A surface crowded with arginines and carboxylates asks a binder to accommodate both charges while offering it little hydrophobic area to bury. That was the problem at this site, which spanned helices, strands and loops of a restriction endonuclease domain-containing protein from unclassified Gemmatimonadota. The binder was a nanobody (VHH). All structures and binding outcomes here were estimated computationally, and none was measured.

Target sequence: MSYVLKLRDVIVGRSDLAQRDADRRTAHGAFRPGLGWELVEPIFALLPVGDVDASDEQRSRYRRARDTLALVLYAPNGALVETSRIDITPDAASSTGLTLDVGIVDETFWRR

Starting nanobody: EVQLVESGGGLVQAGGSLRLSCVASGISISTLALAWYRQPPGNERDWVATINIIKTSYADSVKGRFTVSRDNAKNTLYLQMNSLEPEDTATYYCWDFDNDIWGQGTLVTVSS

Predicted complex (target, then binder):
């Protein structure tokens, strides 16, 4: 069962979001890029990776660009999932080398 | 050091209004995903409201009564609470989704 991330009608990628923290209202999982990934990849590359600290200006530029994409998350059943934050970052521990990390404010997501 | 400090709590009669403030230091809030949470006496923390660059979201229990906003010039997150009910009695916390930082909390007591 996969959650689907879209830019408008274009599939950017998928994740199971298997790691969840209900107290923080966050979830993450391996991110599997779709055909639309190349449309958004430059935005998620704005923040430096590794052991280099990004400046406050770089972090703000990234957050602004990230949020302005207005990416939409869909549940496996096709229902829209309300989010506060969507990050896609390199992760050597991930099976795809990428992690999708999402702030999820949708109360239906957290209810049984 | 990044800090969030809540204020504006107090005793208010049912039907009244109160505005909470969360002042950030050490970081600009202008692009952060920020939230308000509350912890009723003897209970778990509950999500109240979230704001990012493009949208605000609210828990069903406060929708229409509470409004989250921010003032970038004052580096302050607000929660305007109207039509308060005794069930709104709680310690209110602000939280930074992007940096995983919590404030110390401010107590709101709504008397009948």
């Amino acid at each position: 069962m996969s959650y689907v991330l879209k830019l408008r009608d274009v599939i950017v990628g998928r994740s199971d979001l298997a790691q969840r923290d209900a107290d923080r209202r966050t979830a993450h999982g391996a991110f599997r890029p779709g055909l639309g990934w190349e449309l958004v990849e430059p935005i998620f590359a704005l923040l430096p990776v590794g052991d280099v600290d990004a400046s406050d200006e770089q972090r703000s530029r990234y957050r602004r660009a990230r949020d302005t994409l207005a990416l939409v998350l869909y549940a496996p059943n096709g229902a829209l999932v309300e989010t506060s934050r969507i990050d896609i970052t390199p992760d050597a521990a991930s099976s795809t080398g990428l992690t999708l990390d999402v702030g999820i404010v949708d109360e239906t997501f957290w209810r049984r | 050091e990044v800090q969030l400090v809540e204020s504006g709590g107090g005793l208010v009669q049912a039907g009244g209004s109160l505005r909470l403030s969360c002042v950030a230091s050490g970081i600009s809030i202008s692009t952060l995903a920020l939230a308000w949470y509350r912890q009723p006496p003897g209970n778990e923390r509950d999500w109240v409201a979230t704001i990012n660059i493009i949208k605000t979201s609210y828990a069903d229990s406060v929708k229409g009564r509470f409004t989250v906003s921010r003032d970038n010039a004052k580096n302050t997150l607000y929660l305007q609470m109207n039509s308060l009910e005794p069930e709104d009695t709680a310690t209110y916390y602000c939280w930074d989704f992007d940096n995983d930082i919590w404030g110390q909390g401010t107590l709101v007591t709504v008397s009948s």

Numbering runs sequentially along each chain and follows no antibody scheme. Each variant added a nanobody mutation to the incumbent, the best design up to that point.

## Variant 1: L32→F

The L32→F variant was predicted to bind far less strongly than the starting design, which remained the incumbent. The CDR1 leucine had rested against target R63 in a helix. Phenylalanine gave no reliable model of the complex, so poor accommodation of its rigid ring was only a possible explanation.

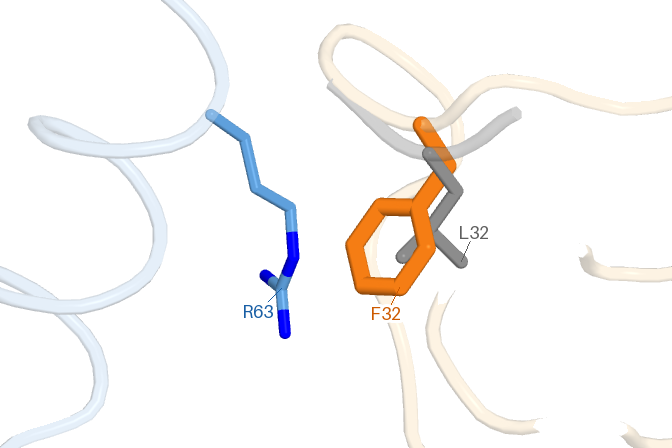
L32→F beside target R63, with the old side chain gray, the new one orange and target residues blue. Throughout, dashed lines are the polar contacts of just the one model drawn; a bond that most other predictions lack is treated as absent in the text.

## Variant 2: N52→K

In the model, N52→K appeared to leave the nanobody much worse at binding, and it was dropped. The CDR2 asparagine had hydrogen-bonded to the backbone of target S84. Lysine may have been too long to replace that bond, although its placement could not be established.

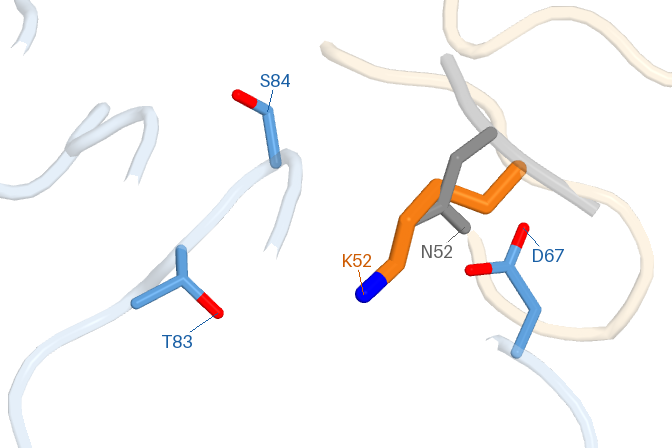
N52→K with target D67, T83 and S84.

## Variant 3: L32→W

L32→W was likely a major setback for predicted binding and was discarded. Replacing the leucine against target R63 with an even larger ring again left the binding geometry unresolved. Together, the aromatic substitutions suggested limited room at this position.

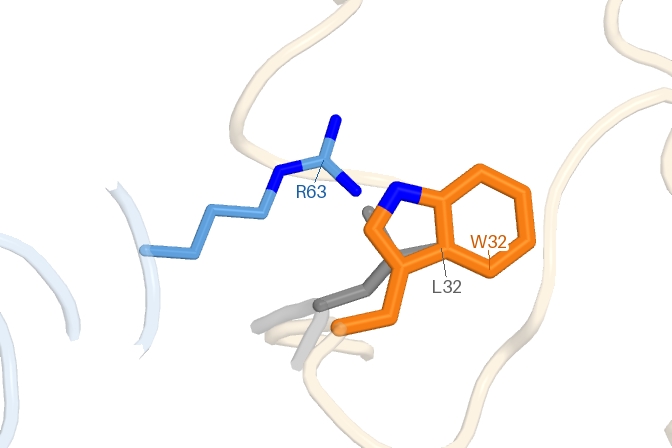
L32→W beside target R63.

## Variant 4: T31→Y

T31→Y was predicted to make a far looser binder, so the incumbent stood. The CDR1 threonine had packed against target S60 and R63, hydrogen-bonding to the latter through both side chain and backbone. Tyrosine yielded no trustworthy pose, perhaps because its bulk prevented such a close approach to the helix.

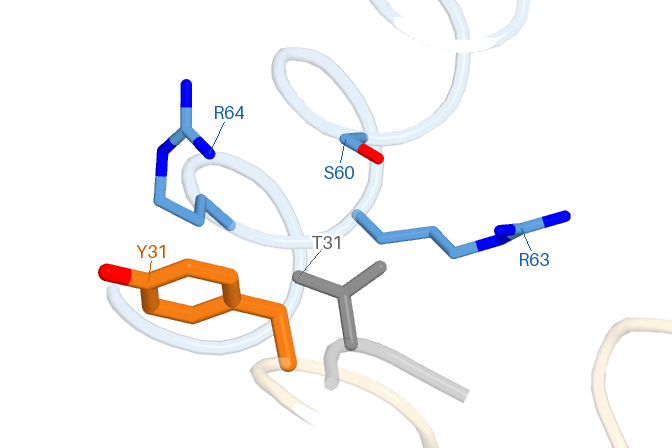
T31→Y with target S60, R63 and R64.

## Variant 5: I53→L

There was reason to expect weaker binding from I53→L, which was not kept. The CDR2 isoleucine had lain against target R64 and D67, while the leucine variant could not be placed with confidence. Since these side chains are isomers, the position of the branch may have mattered more than size.

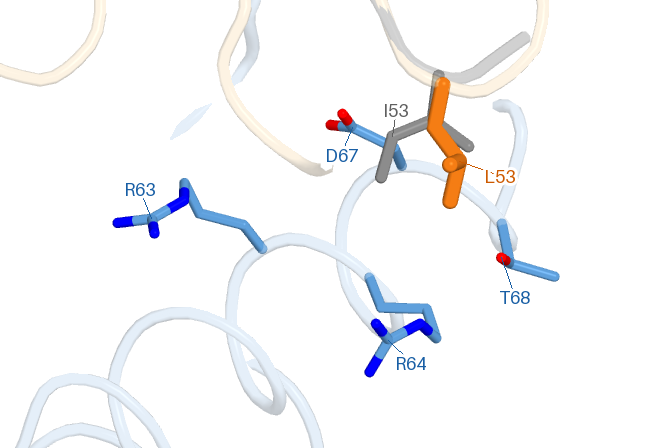
I53→L with target R63, R64, D67 and T68.

## Variant 6: S57→F

The S57→F variant was predicted to bind more strongly and became the incumbent. In CDR2, serine's hydrogen bond to target E82 gave way to a ring lying across target E82, S84 and V105. Covering the nonpolar valine and its neighbors plausibly outweighed that bond.

Other contacts shifted too. Binder D46 gained a salt bridge to target R25, and binder D60 gained one to target R111 plus a backbone hydrogen bond to target E107. Binder T50, I54 and K55 lost contacts with target S84, A70 and T83, respectively.

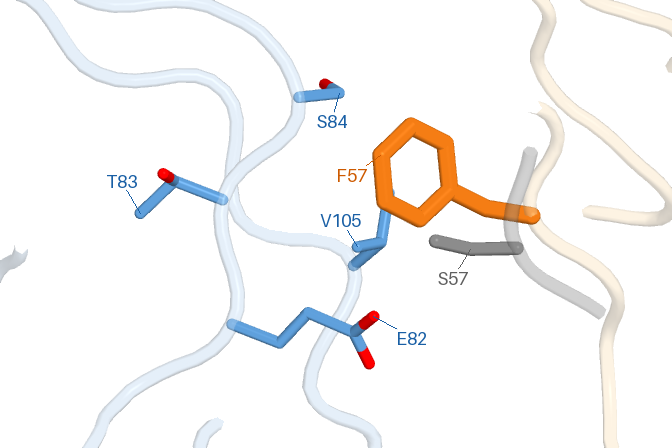
S57→F with target E82, T83, S84 and V105.

## Variant 7: A59→N

As modelled, A59→N appeared to leave the nanobody worse at binding, and it was set aside. The CDR2 alanine had only grazed target E107, whereas asparagine hydrogen-bonded to it. However, binder W47 lost its packing against that glutamate, and binder D60 lost its salt bridge to target R111. The added bond apparently cost more than it returned.

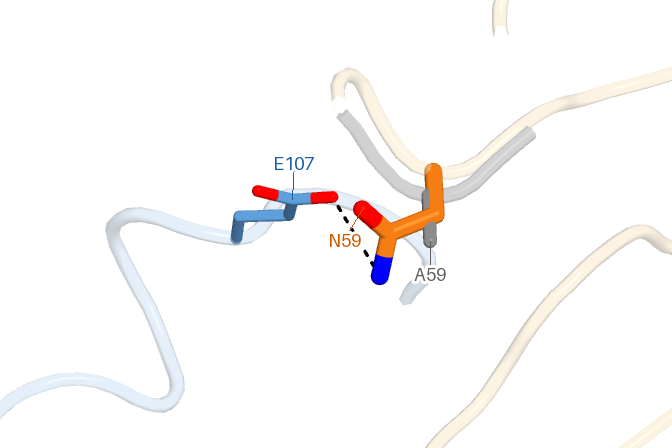
A59→N beside target E107.

## Variant 8: A33→V

A33→V was likely a large improvement in predicted binding, and it joined S57→F in the incumbent. The CDR1 alanine had made no persistent target contact, but valine reached target R85 on a strand. Arginine's hydrocarbon stem can serve as a packing surface, which may explain the gain even though binder D100 stopped packing against target R24.

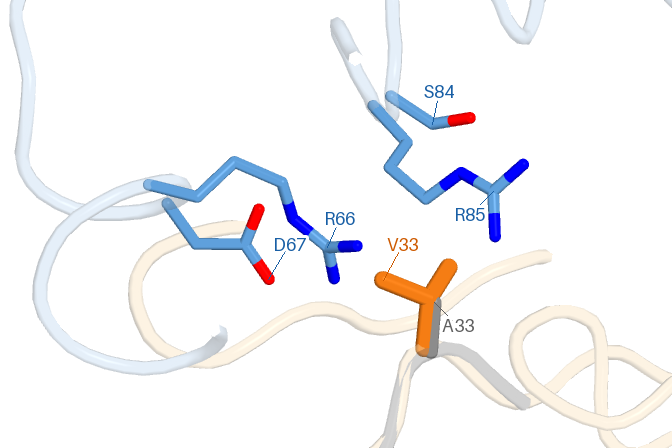
A33→V with target R66, D67, S84 and R85.

## Variant 9: D100→Q

D100→Q was expected to make a looser binder than the incumbent and was rejected. The CDR3 aspartate had formed a salt bridge with target R24, while neutral glutamine found no lasting partner. Binder T31 gained packing against target R63, but binder F97 lost contact with target R85 and G103, and binder D98 lost its bridge to target R85. The aspartate may therefore have anchored the loop.

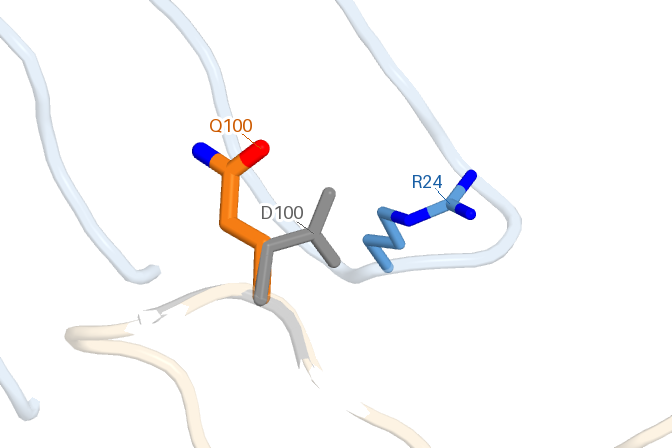
D100→Q beside target R24.

## Variant 10: I54→T

There was reason to expect neither stronger nor weaker binding from I54→T, so isoleucine stayed. It had packed against target T68 from CDR2, whereas the smaller threonine merely brushed target D67 and T68. Binder K55 also lost its salt bridge to target E82. The contacts did not explain why these losses were tolerated.

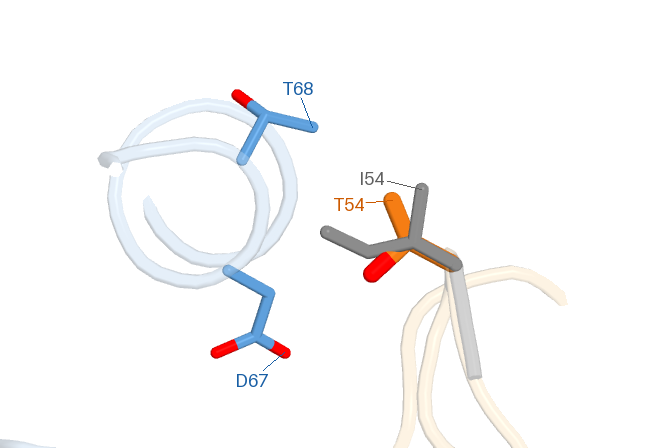
I54→T with target D67 and T68.

## Variant 11: F97→E

The F97→E variant was computed to bind more strongly than the incumbent and replaced it. The CDR3 phenylalanine had touched target T26, R85 and G103. Glutamate kept the packing against target R85 and formed a salt bridge with it, as binder D98 lost its own. Binder T50 and D100 also gained packing against target V105 and R24, respectively. A flexible polar partner seemed to suit the arginine better than a ring.

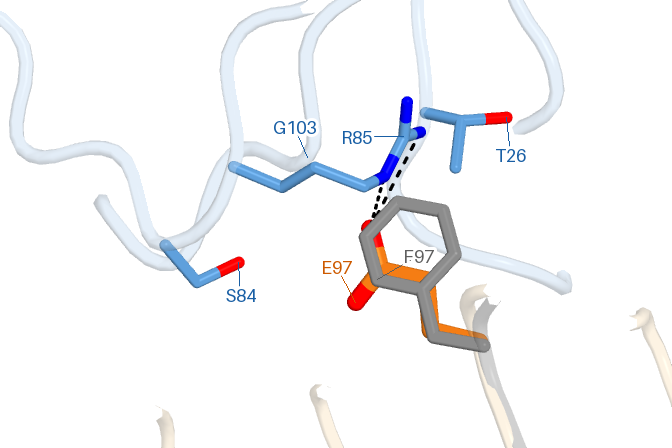
F97→E with target T26, S84, R85 and G103.

## Variant 12: L32→P

In the model, L32→P appeared to leave binding no better or worse, and leucine was retained. Proline made only marginal contact with target R63, but binder T31 gained packing and binder D98 a salt bridge there. These may have offset both the missing leucine and binder D100's lost packing against target R24. Position 32 seemed to tolerate a compact residue better than a bulky one.

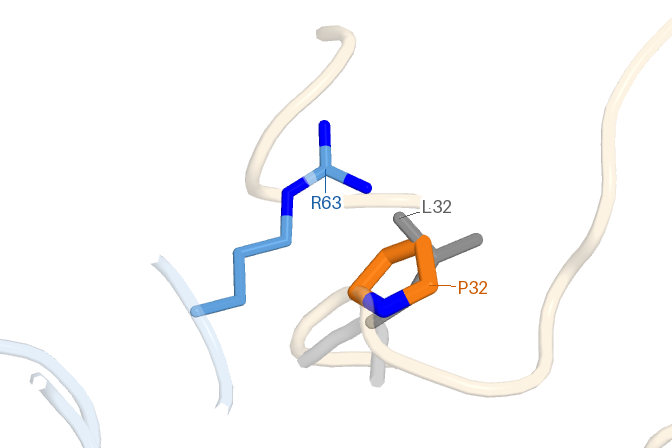
L32→P beside target R63.

## Variant 13: E97→Y

E97→Y was likely a setback for predicted binding and was not adopted. Tyrosine gave up the salt bridge to target R85, instead packing against target T26, R85 and G103 and making backbone-mediated hydrogen bonds with target R85, V102 and G103. Binder D98 regained its bridge to target R85 and binder Y37 packed against target R24, while binder T50 left target V105. A richer set of contacts apparently did not make up for putting a ring back here.

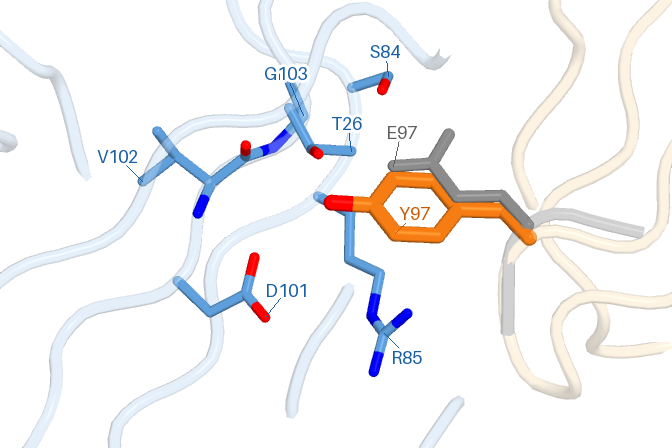
E97→Y with target T26, S84, R85, D101, V102 and G103.

## Variant 14: E97→Q

E97→Q was predicted to make the binder neither tighter nor looser, so the incumbent kept glutamate. Glutamine preserved the packing against target R85 and exchanged the salt bridge for a hydrogen bond. This suggested that shape and hydrogen bonding mattered more here than negative charge.

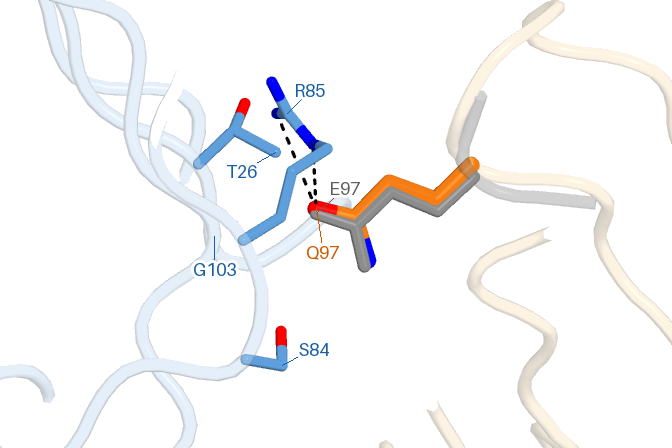
E97→Q with target T26, S84, R85 and G103.

## Variant 15: E97→K

There was reason to expect much weaker binding from E97→K, and it was discarded. Lysine still lay against target R85 but replaced the salt bridge with neighboring positive charges, and binder T50 lost contact with target V105. Repulsion probably outweighed new hydrogen bonds from the lysine and binder Y37 to the backbones of target R24 and D23, respectively.

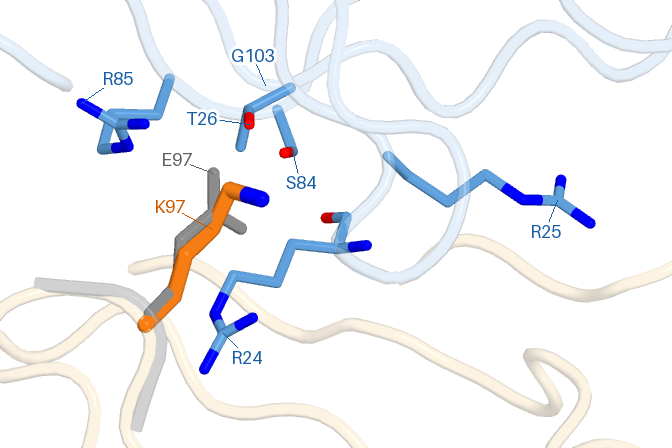
E97→K with target R24, R25, T26, S84, R85 and G103.

## Variant 16: W95→D

The W95→D variant was predicted to bind less strongly than the incumbent, which stood. The CDR3 tryptophan had packed against target R24, and aspartate formed a salt bridge there instead. Binder E97 gained a hydrogen bond to target S84, and binder W102 gained packing against target R24. Even so, a broad aromatic face at position 95 may have served better than a carboxylate, which is costly to strip of water.

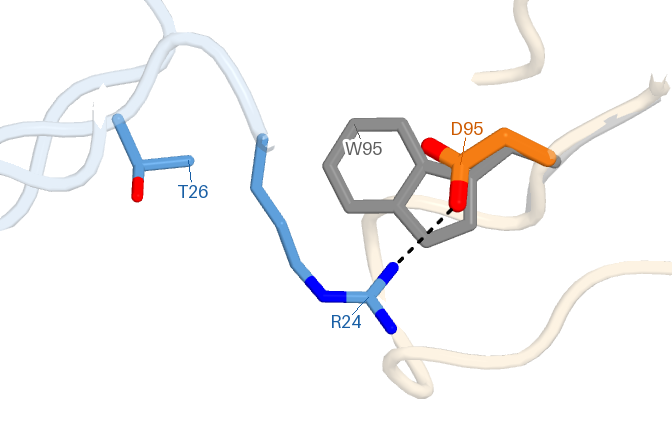
W95→D with target R24 and T26.

## The resulting design

The best design combined S57→F, A33→V and F97→E. It had a confidently modelled interface and was predicted to bind far better than the starting nanobody.

Final sequence: EVQLVESGGGLVQAGGSLRLSCVASGISISTLVLAWYRQPPGNERDWVATINIIKTFYADSVKGRFTVSRDNAKNTLYLQMNSLEPEDTATYYCWDEDNDIWGQGTLVTVSS

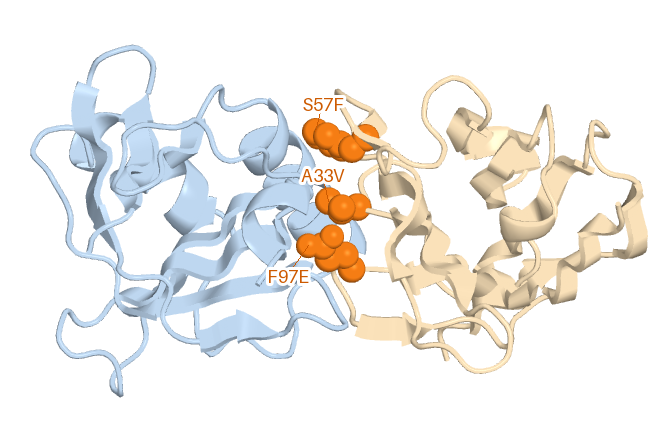
The final complex, with the target pale blue, the binder pale orange and the mutated side chains as orange spheres.

The predictions favored nonpolar packing around the target's strands, with binder V33 against target R85 and binder F57 across target E82, S84 and V105. At binder position 97 they preferred a flexible hydrogen-bond acceptor for target R85, either glutamate or glutamine. Target R24 was best served by an aromatic at binder position 95 and a carboxylate at position 100. They also favored keeping the binder's β-branched T31 and I53 against the helix, and its short, polar N52 at the backbone of target S84.

Binder position 32 accepted leucine or proline, and position 54 isoleucine or threonine. Among the changes tried, the predictions argued against aromatics at binder positions 31, 32 and 97, lysine at 52 or 97, leucine at 53, and asparagine in place of the small alanine at 59.